The target was an ankyrin repeat protein from Ancylostoma, or possibly one domain of it: MVDQQDNNQETPMHLVCHNGYMEAVSLLHEFGARLDILDEEERVSLHRAASEGQTAVVRQLVKWDKRLMVHKDEHGNTPLHLAAEYGKGLCYE

The starting binder was a nanobody (VHH) of 112 residues: EVQLVESGGGLVQAGGSLRLSCVASGITVSTAIIAWYRQPPGNERDWVATINGEQIKYADSVKGRFTVSRDNAKNTLYLQMNSLEPEDTATYYCWDLVRDIWGQGTLVTVSS

Predicted complex (target, then binder):
């Protein structure tokens, strides 16, 4: 399953977004990978990309579904909060 | 430890067929998302095909000639290559795209 979760409730999309694997992100999306599945910290894949400063991935995810930018994790942080907190300079709308 | 090992490459005449194998250890091929790539001599890697569960997608250049299958009991992925052309000459790799693990590759040479 393209969205099969591991022991931390992470999907393949969470993992490749965290690591910035743009080619894998695109391939998974072509296979219908959802962008809204929550891992054990209530994070979507965009949180994972933003927290690691994966700028190219962040831009692509926002282009596919901008509403993910307002999703709050278990601590109330949006992807934008995580990008700013880690000093990655991810400025987007 | 996750490893992917390709085999089955060799010299074949145009119009011929080869079957490549990708043997996995440390992961289960039936639940992994694995792609075949190839790198022609002196050129960039090209995507060939990706298998994800029962879904398989192919590059336009190989559709109808190449088929991906797997044998779960042997934890092995196959690439059946038919109607080979000299342009198919390349080193063929399998890649676990989630874990970013590549095999060492197997050389396929297609002669006229």
């Amino acid at each position: 399953m393209v969205d099969q979760q591991d022991n931390n409730q992470e999907t393949p999309m969470h993992l490749v977004c965290h690591n910035g694997y743009m080619e894998a992100v695109s391939l998974l999306h072509e296979f219908g990978a959802r962008l809204d599945i929550l891992d054990e910290e209530e994070r979507v894949s965009l949180h994972r990309a933003a927290s690691e400063g994966q700028t190219a991935v962040v831009r692509q995810l926002v282009k596919w579904d901008k509403r993910l930018m307002v999703h709050k994790d278990e601590h109330g942080n949006t992807p934008l909060h995580l990008a700013a907190e880690y000093g990655k300079g991810l400025c987007y709308e | 430890e996750v490893q992917l090992v390709e085999s089955g490459g060799g010299l074949v005449q145009a119009g011929g067929s080869l079957r490549l194998s990708c043997v996995a250890s440390g992961i289960t091929v039936s639940t992994a998302i694995i792609a075949w790539y190839r790198q022609p001599p002196g050129n960039e890697r090209d995507w060939v095909a990706t298998i994800n569960g029962e879904q398989i997608k192919y590059a336009d250049s190989v559709k109808g000639r190449f088929t991906v299958s797997r044998d779960n009991a042997k934890n092995t992925l196959y690439l059946q290559m038919n109607s080979l052309e000299p342009e198919d000459t390349a080193t063929y790799y399998c890649w676990d795209l989630v874990r970013d693990i590549w095999g060492q590759g197997t050389l396929v040479t297609v002669s006229s």

The site was a largely hydrophobic, mostly helical surface. Target Pro12, Leu15, Val16, Glu23, Ala24, Leu27, Leu28, Glu30 and Phe31 lay in helices, and Met1, Val2, Gln4 and Tyr21 in loops. Numbering was sequential along each chain and followed no antibody scheme. All structures and outcomes described here came from computation, not from laboratory measurement.

In the starting binder, Ile33 of CDR1 touched target Pro12. Thr50, Asn52, Gln55 and Lys57 of CDR2 surrounded target Phe31, with Lys57 also reaching target Glu30. In CDR3, Trp95 met target Ala24, Leu97 covered target Ala24, Leu27 and Leu28, Val98 lay against target Pro12 and Leu15, and Asp100 against target Tyr21. From the framework, Tyr37 hydrogen-bonded to target Glu23 and Trp47 rested on target Leu27. Each round altered the running best binder, initially this design, and replacements were kept only when they improved on it.

Round 1 put glutamine in place of Thr31, leucine in place of Gln55, phenylalanine in place of Leu97 and tyrosine in place of Asp100. For this combination, predicted binding to the target was lower. The last three positions had touched target Phe31, the patch around Leu27, and Tyr21, respectively. The variant could not be placed reliably, and no single replacement could be blamed.

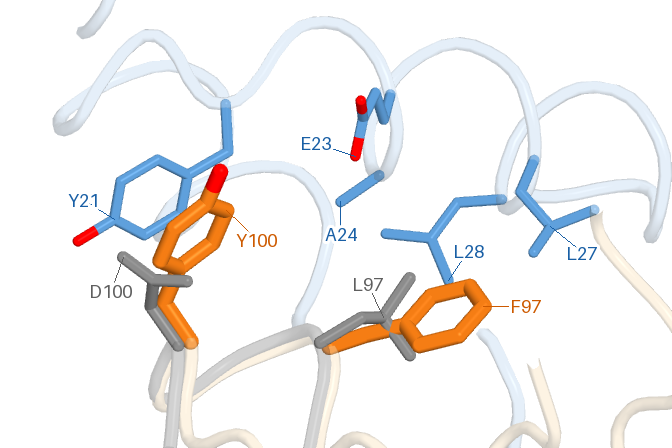
Phenylalanine in place of Leu97 and tyrosine in place of Asp100 near target Tyr21, Ala24 and Leu27, with old side chains gray, new ones orange and target residues blue. Each close-up shows one of several predicted models, with close polar atoms joined by dashes; only those that persist from model to model count as bonds in the text.

In round 2, our calculations indicated that glutamate in place of Lys57 disfavored complex formation. The lysine had lain against target Glu30 and Phe31, so reversing its charge plausibly created repulsion with Glu30, although no dependable structure emerged to confirm this.

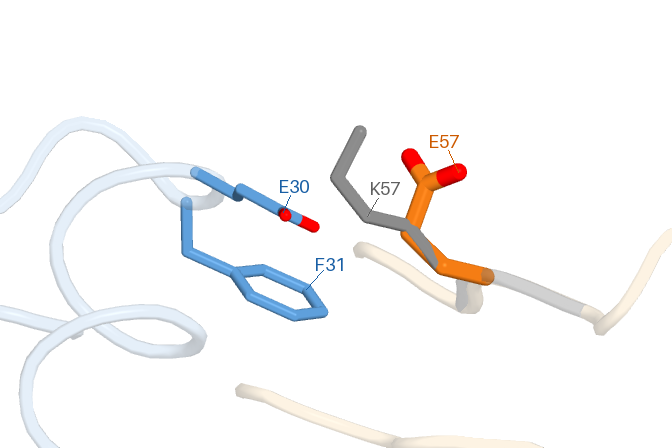
Glutamate in place of Lys57, overlaid on the earlier pose, with target Glu30 and Phe31.

With methionine in place of Lys57 and phenylalanine in place of Leu97, the round 3 binder was predicted to underperform the running best. Its position on the target was uncertain. Either the lost charge near target Glu30 or the added bulk over target Ala24, Leu27 and Leu28 could have been responsible.

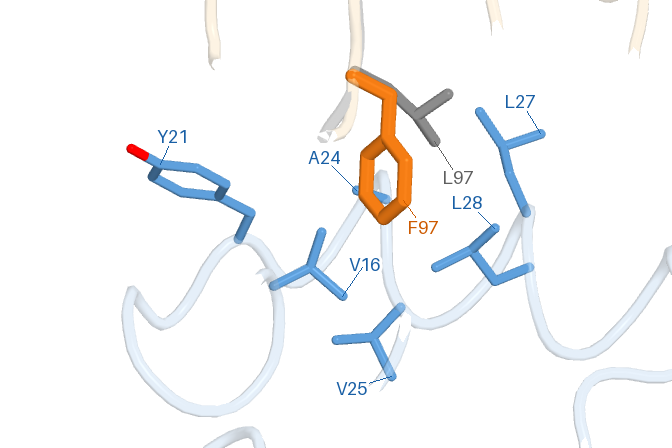
Phenylalanine in place of Leu97, overlaid on the earlier pose, near target Ala24, Leu27 and Leu28.

Round 4 combined threonine in place of Ile33, lysine in place of Thr50, glutamine in place of Lys57 and phenylalanine in place of Leu97. Computed binding was lower, with no clear docking arrangement. Among the possible costs, threonine offered target Pro12 less hydrophobic surface, and Lys50 brought a charge to a position that had touched target Phe31.

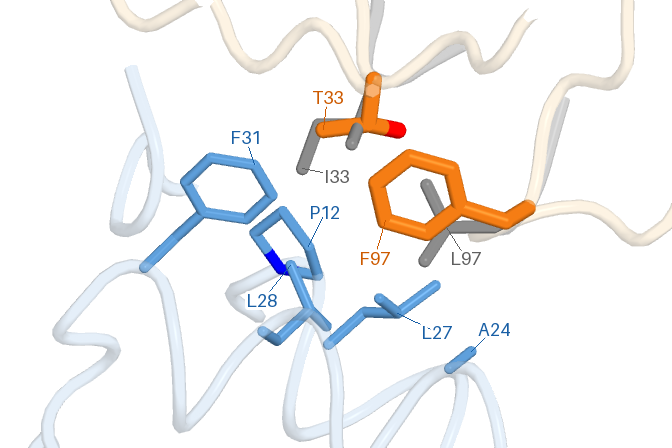
Phenylalanine in place of Leu97 and threonine in place of Ile33, with target Pro12, Ala24, Leu27 and Leu28.

Calculations for round 5 indicated that glutamate in place of Gln55, together with asparagine in place of Asp100, favored complex formation, and both were carried forward. Position 55 still touched target Phe31, and position 100 target Tyr21. The pair moved a negative charge from CDR3 to CDR2 while preserving side-chain shape, but these contacts did not explain the gain.

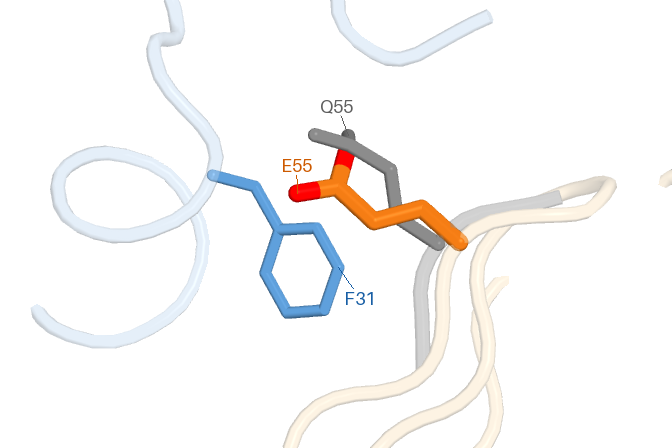
Glutamate in place of Gln55 beside target Phe31.

With lysine in place of Thr31 and valine in place of Ile56, the round 6 binder appeared in the predictions to match the running best. Neither position, in CDR1 and CDR2 respectively, engaged the target steadily before or after. Binder Trp95 gained contact with target Leu27, but the pair was not kept.

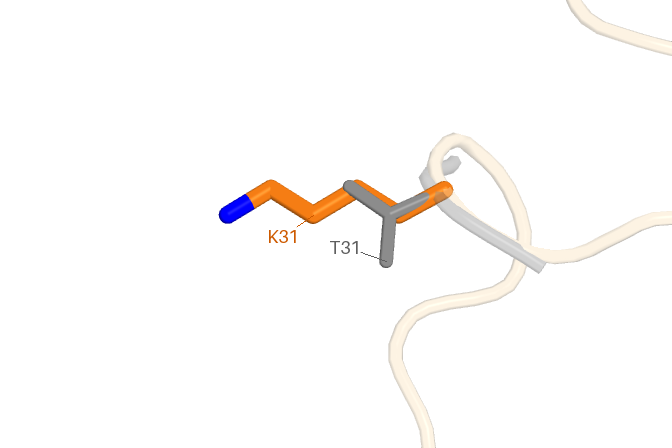
Lysine in place of Thr31, with no target residue near enough to draw.

For aspartate in place of Asn52 and methionine in place of Asn100, in round 7, predicted binding was far lower. The asparagines had touched target Phe31 and Tyr21, respectively, and the variant found no convincing pose. A carboxylate at position 52 may have been costly to bury beside an aromatic ring, but its effect was not isolated.

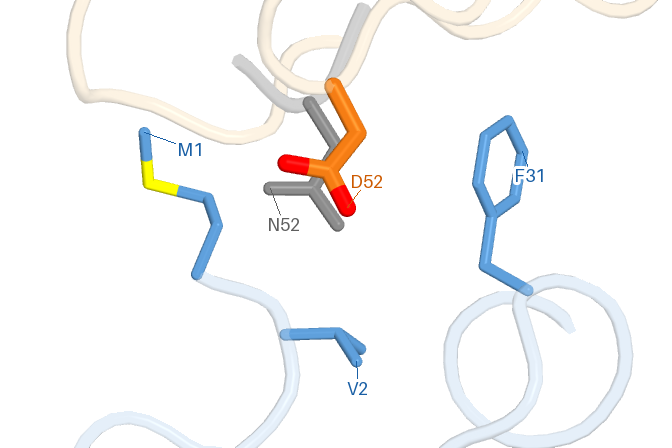
Aspartate in place of Asn52, with target Met1, Val2 and Phe31.

In round 8, our calculations indicated that phenylalanine in place of Leu97, on its own, strongly disfavored complex formation. Leucine had fitted against target Ala24, Leu27 and Leu28, whereas the variant could not be positioned with confidence. Since both side chains are hydrophobic, the larger, rigid ring probably fitted poorly in this version of the binder.

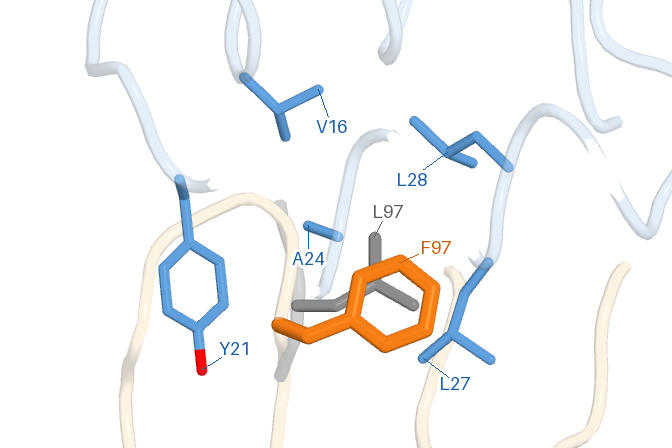
Phenylalanine in place of Leu97 among target Val16, Tyr21, Ala24, Leu27 and Leu28.

Round 9 introduced glutamine in place of Glu55, phenylalanine in place of both Trp95 and Leu97, and aspartate in place of Asn100. This binder was predicted to fall far short of the running best, and its pose was unresolved. It undid round 5 and repeated round 8, obscuring any effect of shrinking Trp95, which had touched target Glu23 and Ala24.

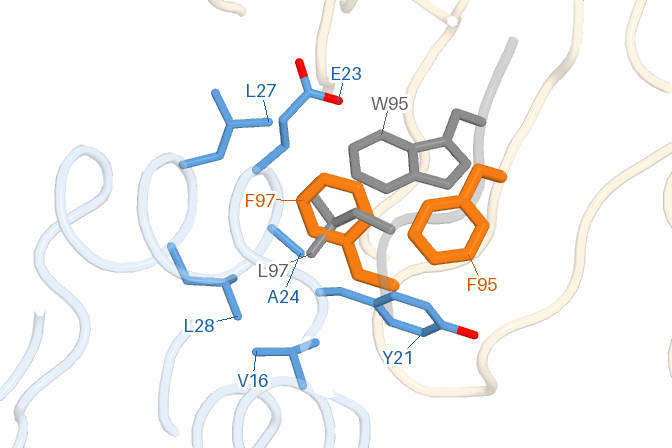
Phenylalanine in place of both Leu97 and Trp95, near target Glu23, Ala24, Leu27 and Leu28.

For alanine in place of Thr50, in round 10, modelled binding was steady. Alanine still reached target Phe31, suggesting that the threonine hydroxyl was dispensable, and binder Lys57 picked up contact with target Glu30. The running best retained threonine.

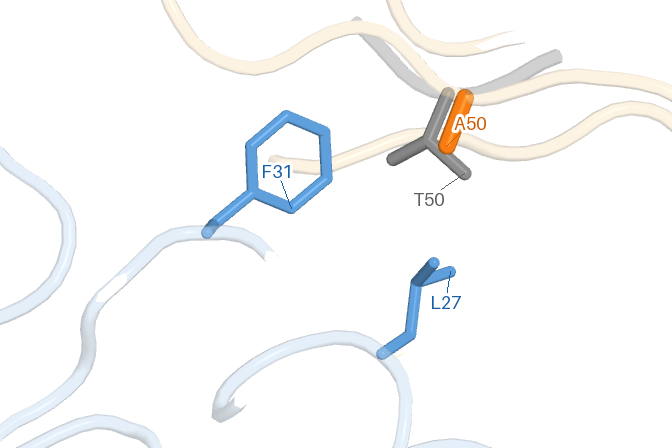
Alanine in place of Thr50, with target Leu27 and Phe31.

Round 11 put lysine in place of Thr31, tyrosine in place of Ile33, valine in place of Ile56 and phenylalanine in place of Leu97. Our calculations indicated that the set favored complex formation, and it became the running best. Tyr33 kept the contact with target Pro12 and added a hydrogen bond to the backbone of target Met1, which Lys31 only grazed. Val56 made no steady contact, and Phe97 covered the same residues as leucine had. Binder Val98 gained target Val16, while Trp47 lost target Leu27 and Trp95 lost target Ala24.

On the same parent, Lys31 and Val56 had together been neutral and Phe97 very harmful. Tyr33, with its long reach and terminal hydroxyl, therefore probably anchored an arrangement that accommodated the phenylalanine, although it was never tested alone.

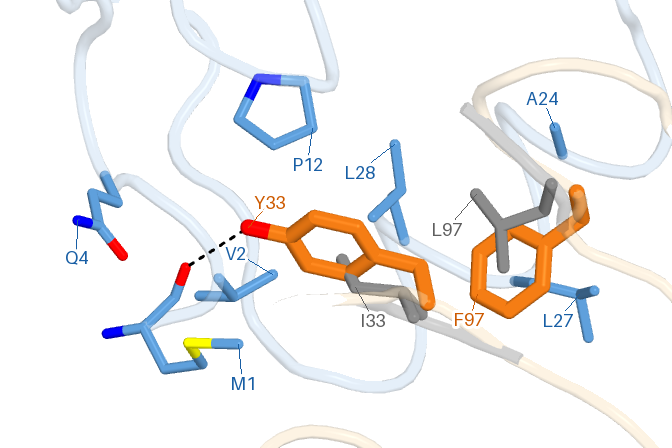
Phenylalanine in place of Leu97 and tyrosine in place of Ile33, with target Met1, Pro12, Ala24, Leu27 and Leu28.

With leucine in place of Tyr33, lysine in place of Asn52, aspartate in place of Glu54 and leucine in place of Phe97, the round 12 binder was predicted to underperform the running best by a wide margin. No trustworthy pose was obtained. Leu33 could not supply tyrosine's hydrogen bond, and Lys52 put a charge where asparagine had met target Val2 and Phe31. Either may have contributed, as may the change at position 97; Glu54 had made no lasting contact.

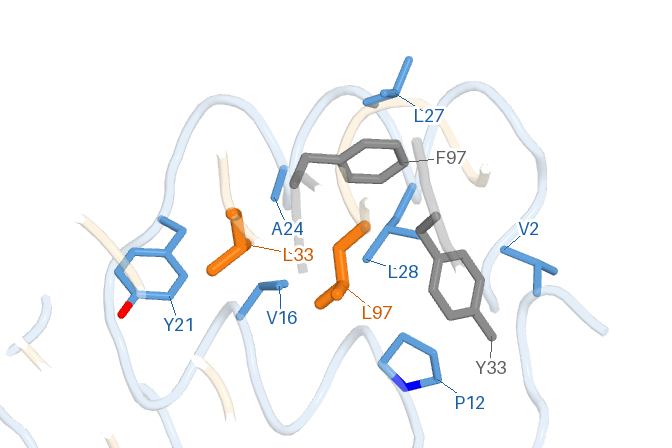
Leucine in place of both Phe97 and Tyr33, near target Val2, Pro12, Ala24, Leu27 and Leu28.

For glycine in place of Glu55, in round 13, predicted binding was much lower. Removing the side chain abolished its contact with target Phe31 and may also have loosened CDR2. Binder Tyr33 gained contact with target Val2, and Lys57 a hydrogen bond to the backbone of target Glu30, but these evidently did not compensate.

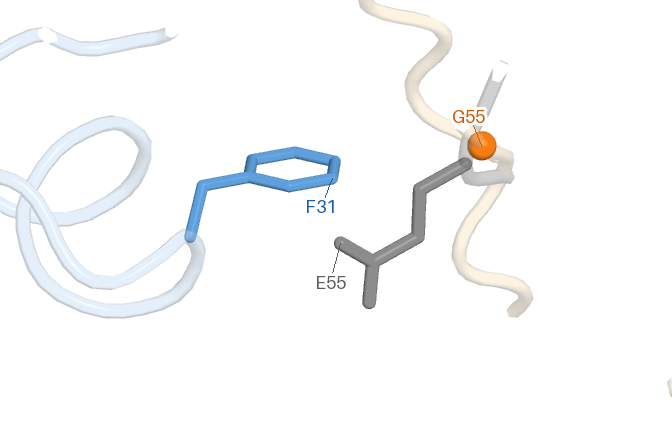
Glycine in place of Glu55, with target Phe31.

Calculations for round 14 indicated that valine in place of Asn52 strongly favored complex formation, and it was carried forward. Valine kept asparagine's contacts with target Val2 and Phe31 and added target Met1. All are nonpolar, so a compact hydrophobic side chain probably suited them better than an amide, which must give up water to pack there.

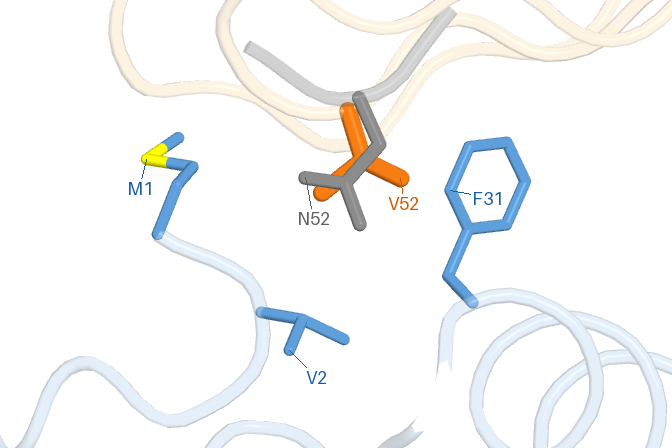
Valine in place of Asn52 among target Met1, Val2 and Phe31.

With valine in place of Thr50 and proline in place of Gly53, the round 15 binder was predicted to trail far behind the running best. Val50 touched target Leu27 as well as Phe31, and Pro53 formed a backbone-to-backbone hydrogen bond with target Met1, which glycine had only brushed. Binder Trp47 and Trp95 gained target Phe31 and Ala24, respectively. However, Val52 and Glu55 both lost target Phe31, and this disturbance of CDR2 may have outweighed the additions.

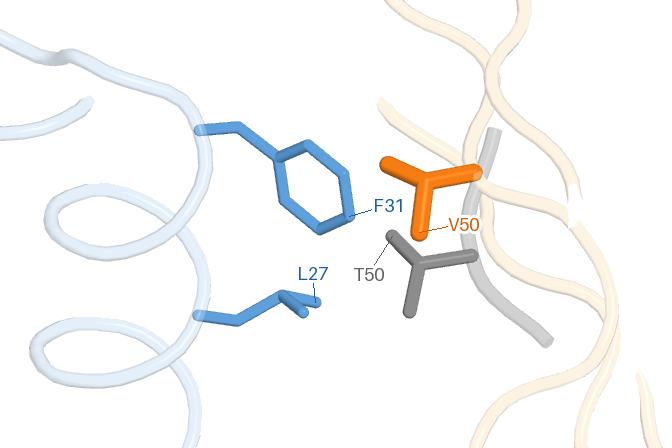
Valine in place of Thr50, with target Leu27 and Phe31.

For lysine in place of Arg99, in round 16, computed binding was about the same, and arginine stayed. This CDR3 residue had only skimmed target Tyr21, and lysine preserved its charge without making a steady contact, consistent with a peripheral role.

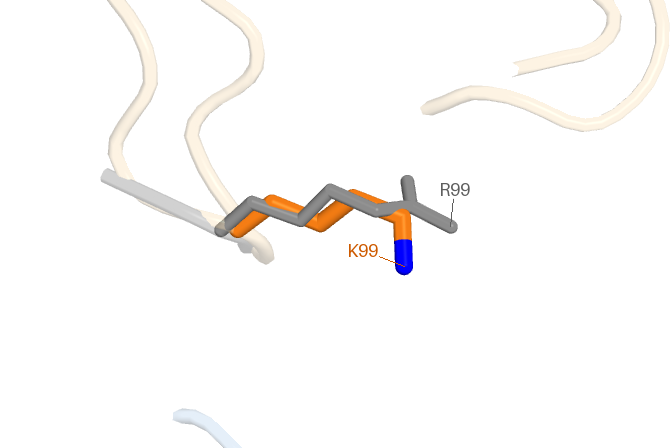
Lysine in place of Arg99, with no target residue close enough to show.

In round 17, our calculations indicated that leucine in place of Lys57, with asparagine in place of Phe97, strongly disfavored complex formation. The binding geometry was left uncertain. A small polar amide was probably a poor cover for target Ala24, Leu27 and Leu28, though removing the lysine beside target Phe31 could also have mattered.

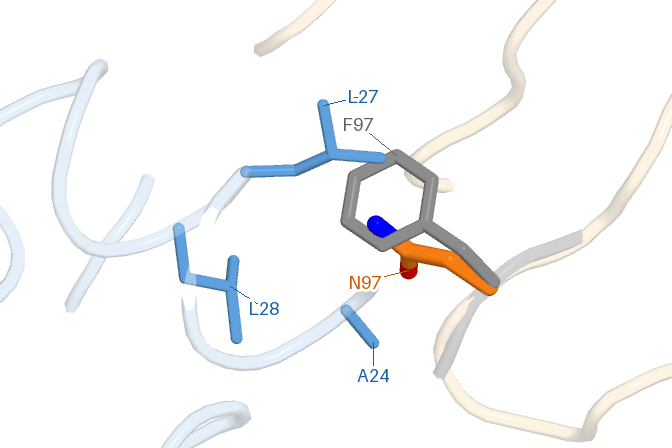
Asparagine in place of Phe97, overlaid on the earlier pose, with target Ala24, Leu27 and Leu28.

With leucine in place of Ala35 in CDR1, the round 18 binder was expected to bind far more weakly than the running best. Both residues made only glancing contact with target Leu27, and binder Lys57 gained a hydrogen bond to the backbone of target Glu30. The contacts thus left the loss unexplained, although leucine may have crowded its neighbors within the binder.

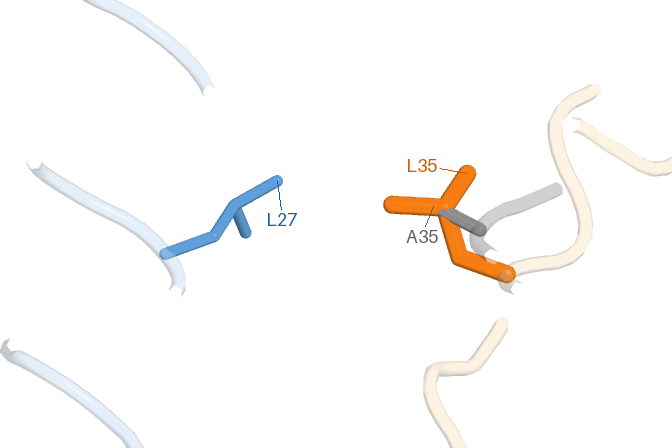
Leucine in place of Ala35 near target Leu27.

For glycine in place of Arg99 and valine in place of Asn100, in round 19, predicted binding was far lower. Val100 still lay against target Tyr21, and position 99 lost only its marginal contact with that residue. Such small differences hardly accounted for the result; a change in CDR3 flexibility or shape was one possibility.

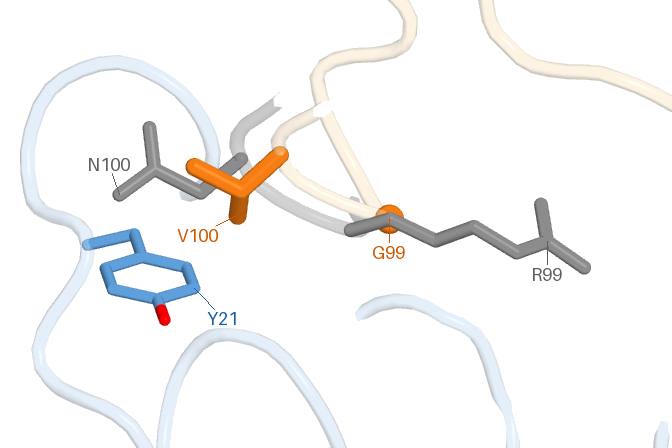
Valine in place of Asn100 and glycine in place of Arg99, with target Tyr21.

The best design overall came from round 14: EVQLVESGGGLVQAGGSLRLSCVASGITVSKAYIAWYRQPPGNERDWVATIVGEEVKYADSVKGRFTVSRDNAKNTLYLQMNSLEPEDTATYYCWDFVRNIWGQGTLVTVSS

It differed from the start by Lys31, Tyr33, Val52, Glu55, Val56, Phe97 and Asn100. Its predicted binding was far better than that of the starting nanobody, and its interface was modelled with confidence.

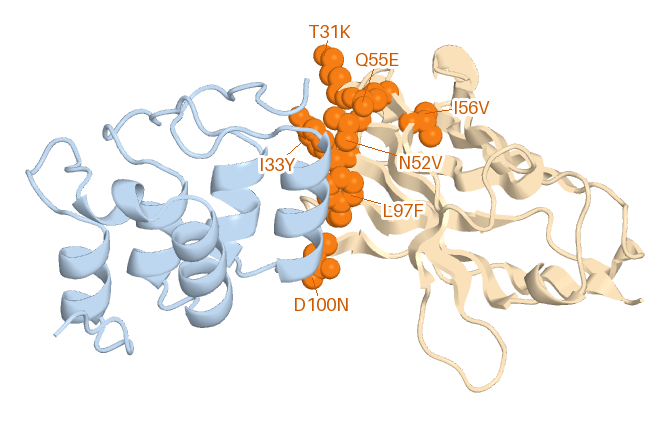
The final complex, with the target pale blue, the binder pale orange and side chains that differ from the start as orange spheres.

Taken together, the predictions favored a binder that covered the target's hydrophobic helices and also reached the start of its chain. At that end they preferred a compact nonpolar residue at binder position 52, where valine gave the only gain traced to a single replacement, and apparently tyrosine at 33, bridging target Pro12 and the Met1 backbone. Around target Phe31 they favored threonine or alanine at 50, a side chain such as glutamate at 55, and lysine at 57. Position 97 was best kept hydrophobic over target Ala24, Leu27 and Leu28, with phenylalanine succeeding only in designs that carried Tyr33. The interface was completed by binder Tyr37 and Trp95 at target Glu23, Trp47 at target Leu27, Val98 at target Pro12, Leu15 and Val16, and Asn100 at target Tyr21. The predictions argued directly against glutamate at 57, glycine at 55 and leucine at 35. Less certainly, because these came only in combinations, they disfavored charge at 50 or 52, a polar residue at 97, Val50 with Pro53, and Gly99 with Val100.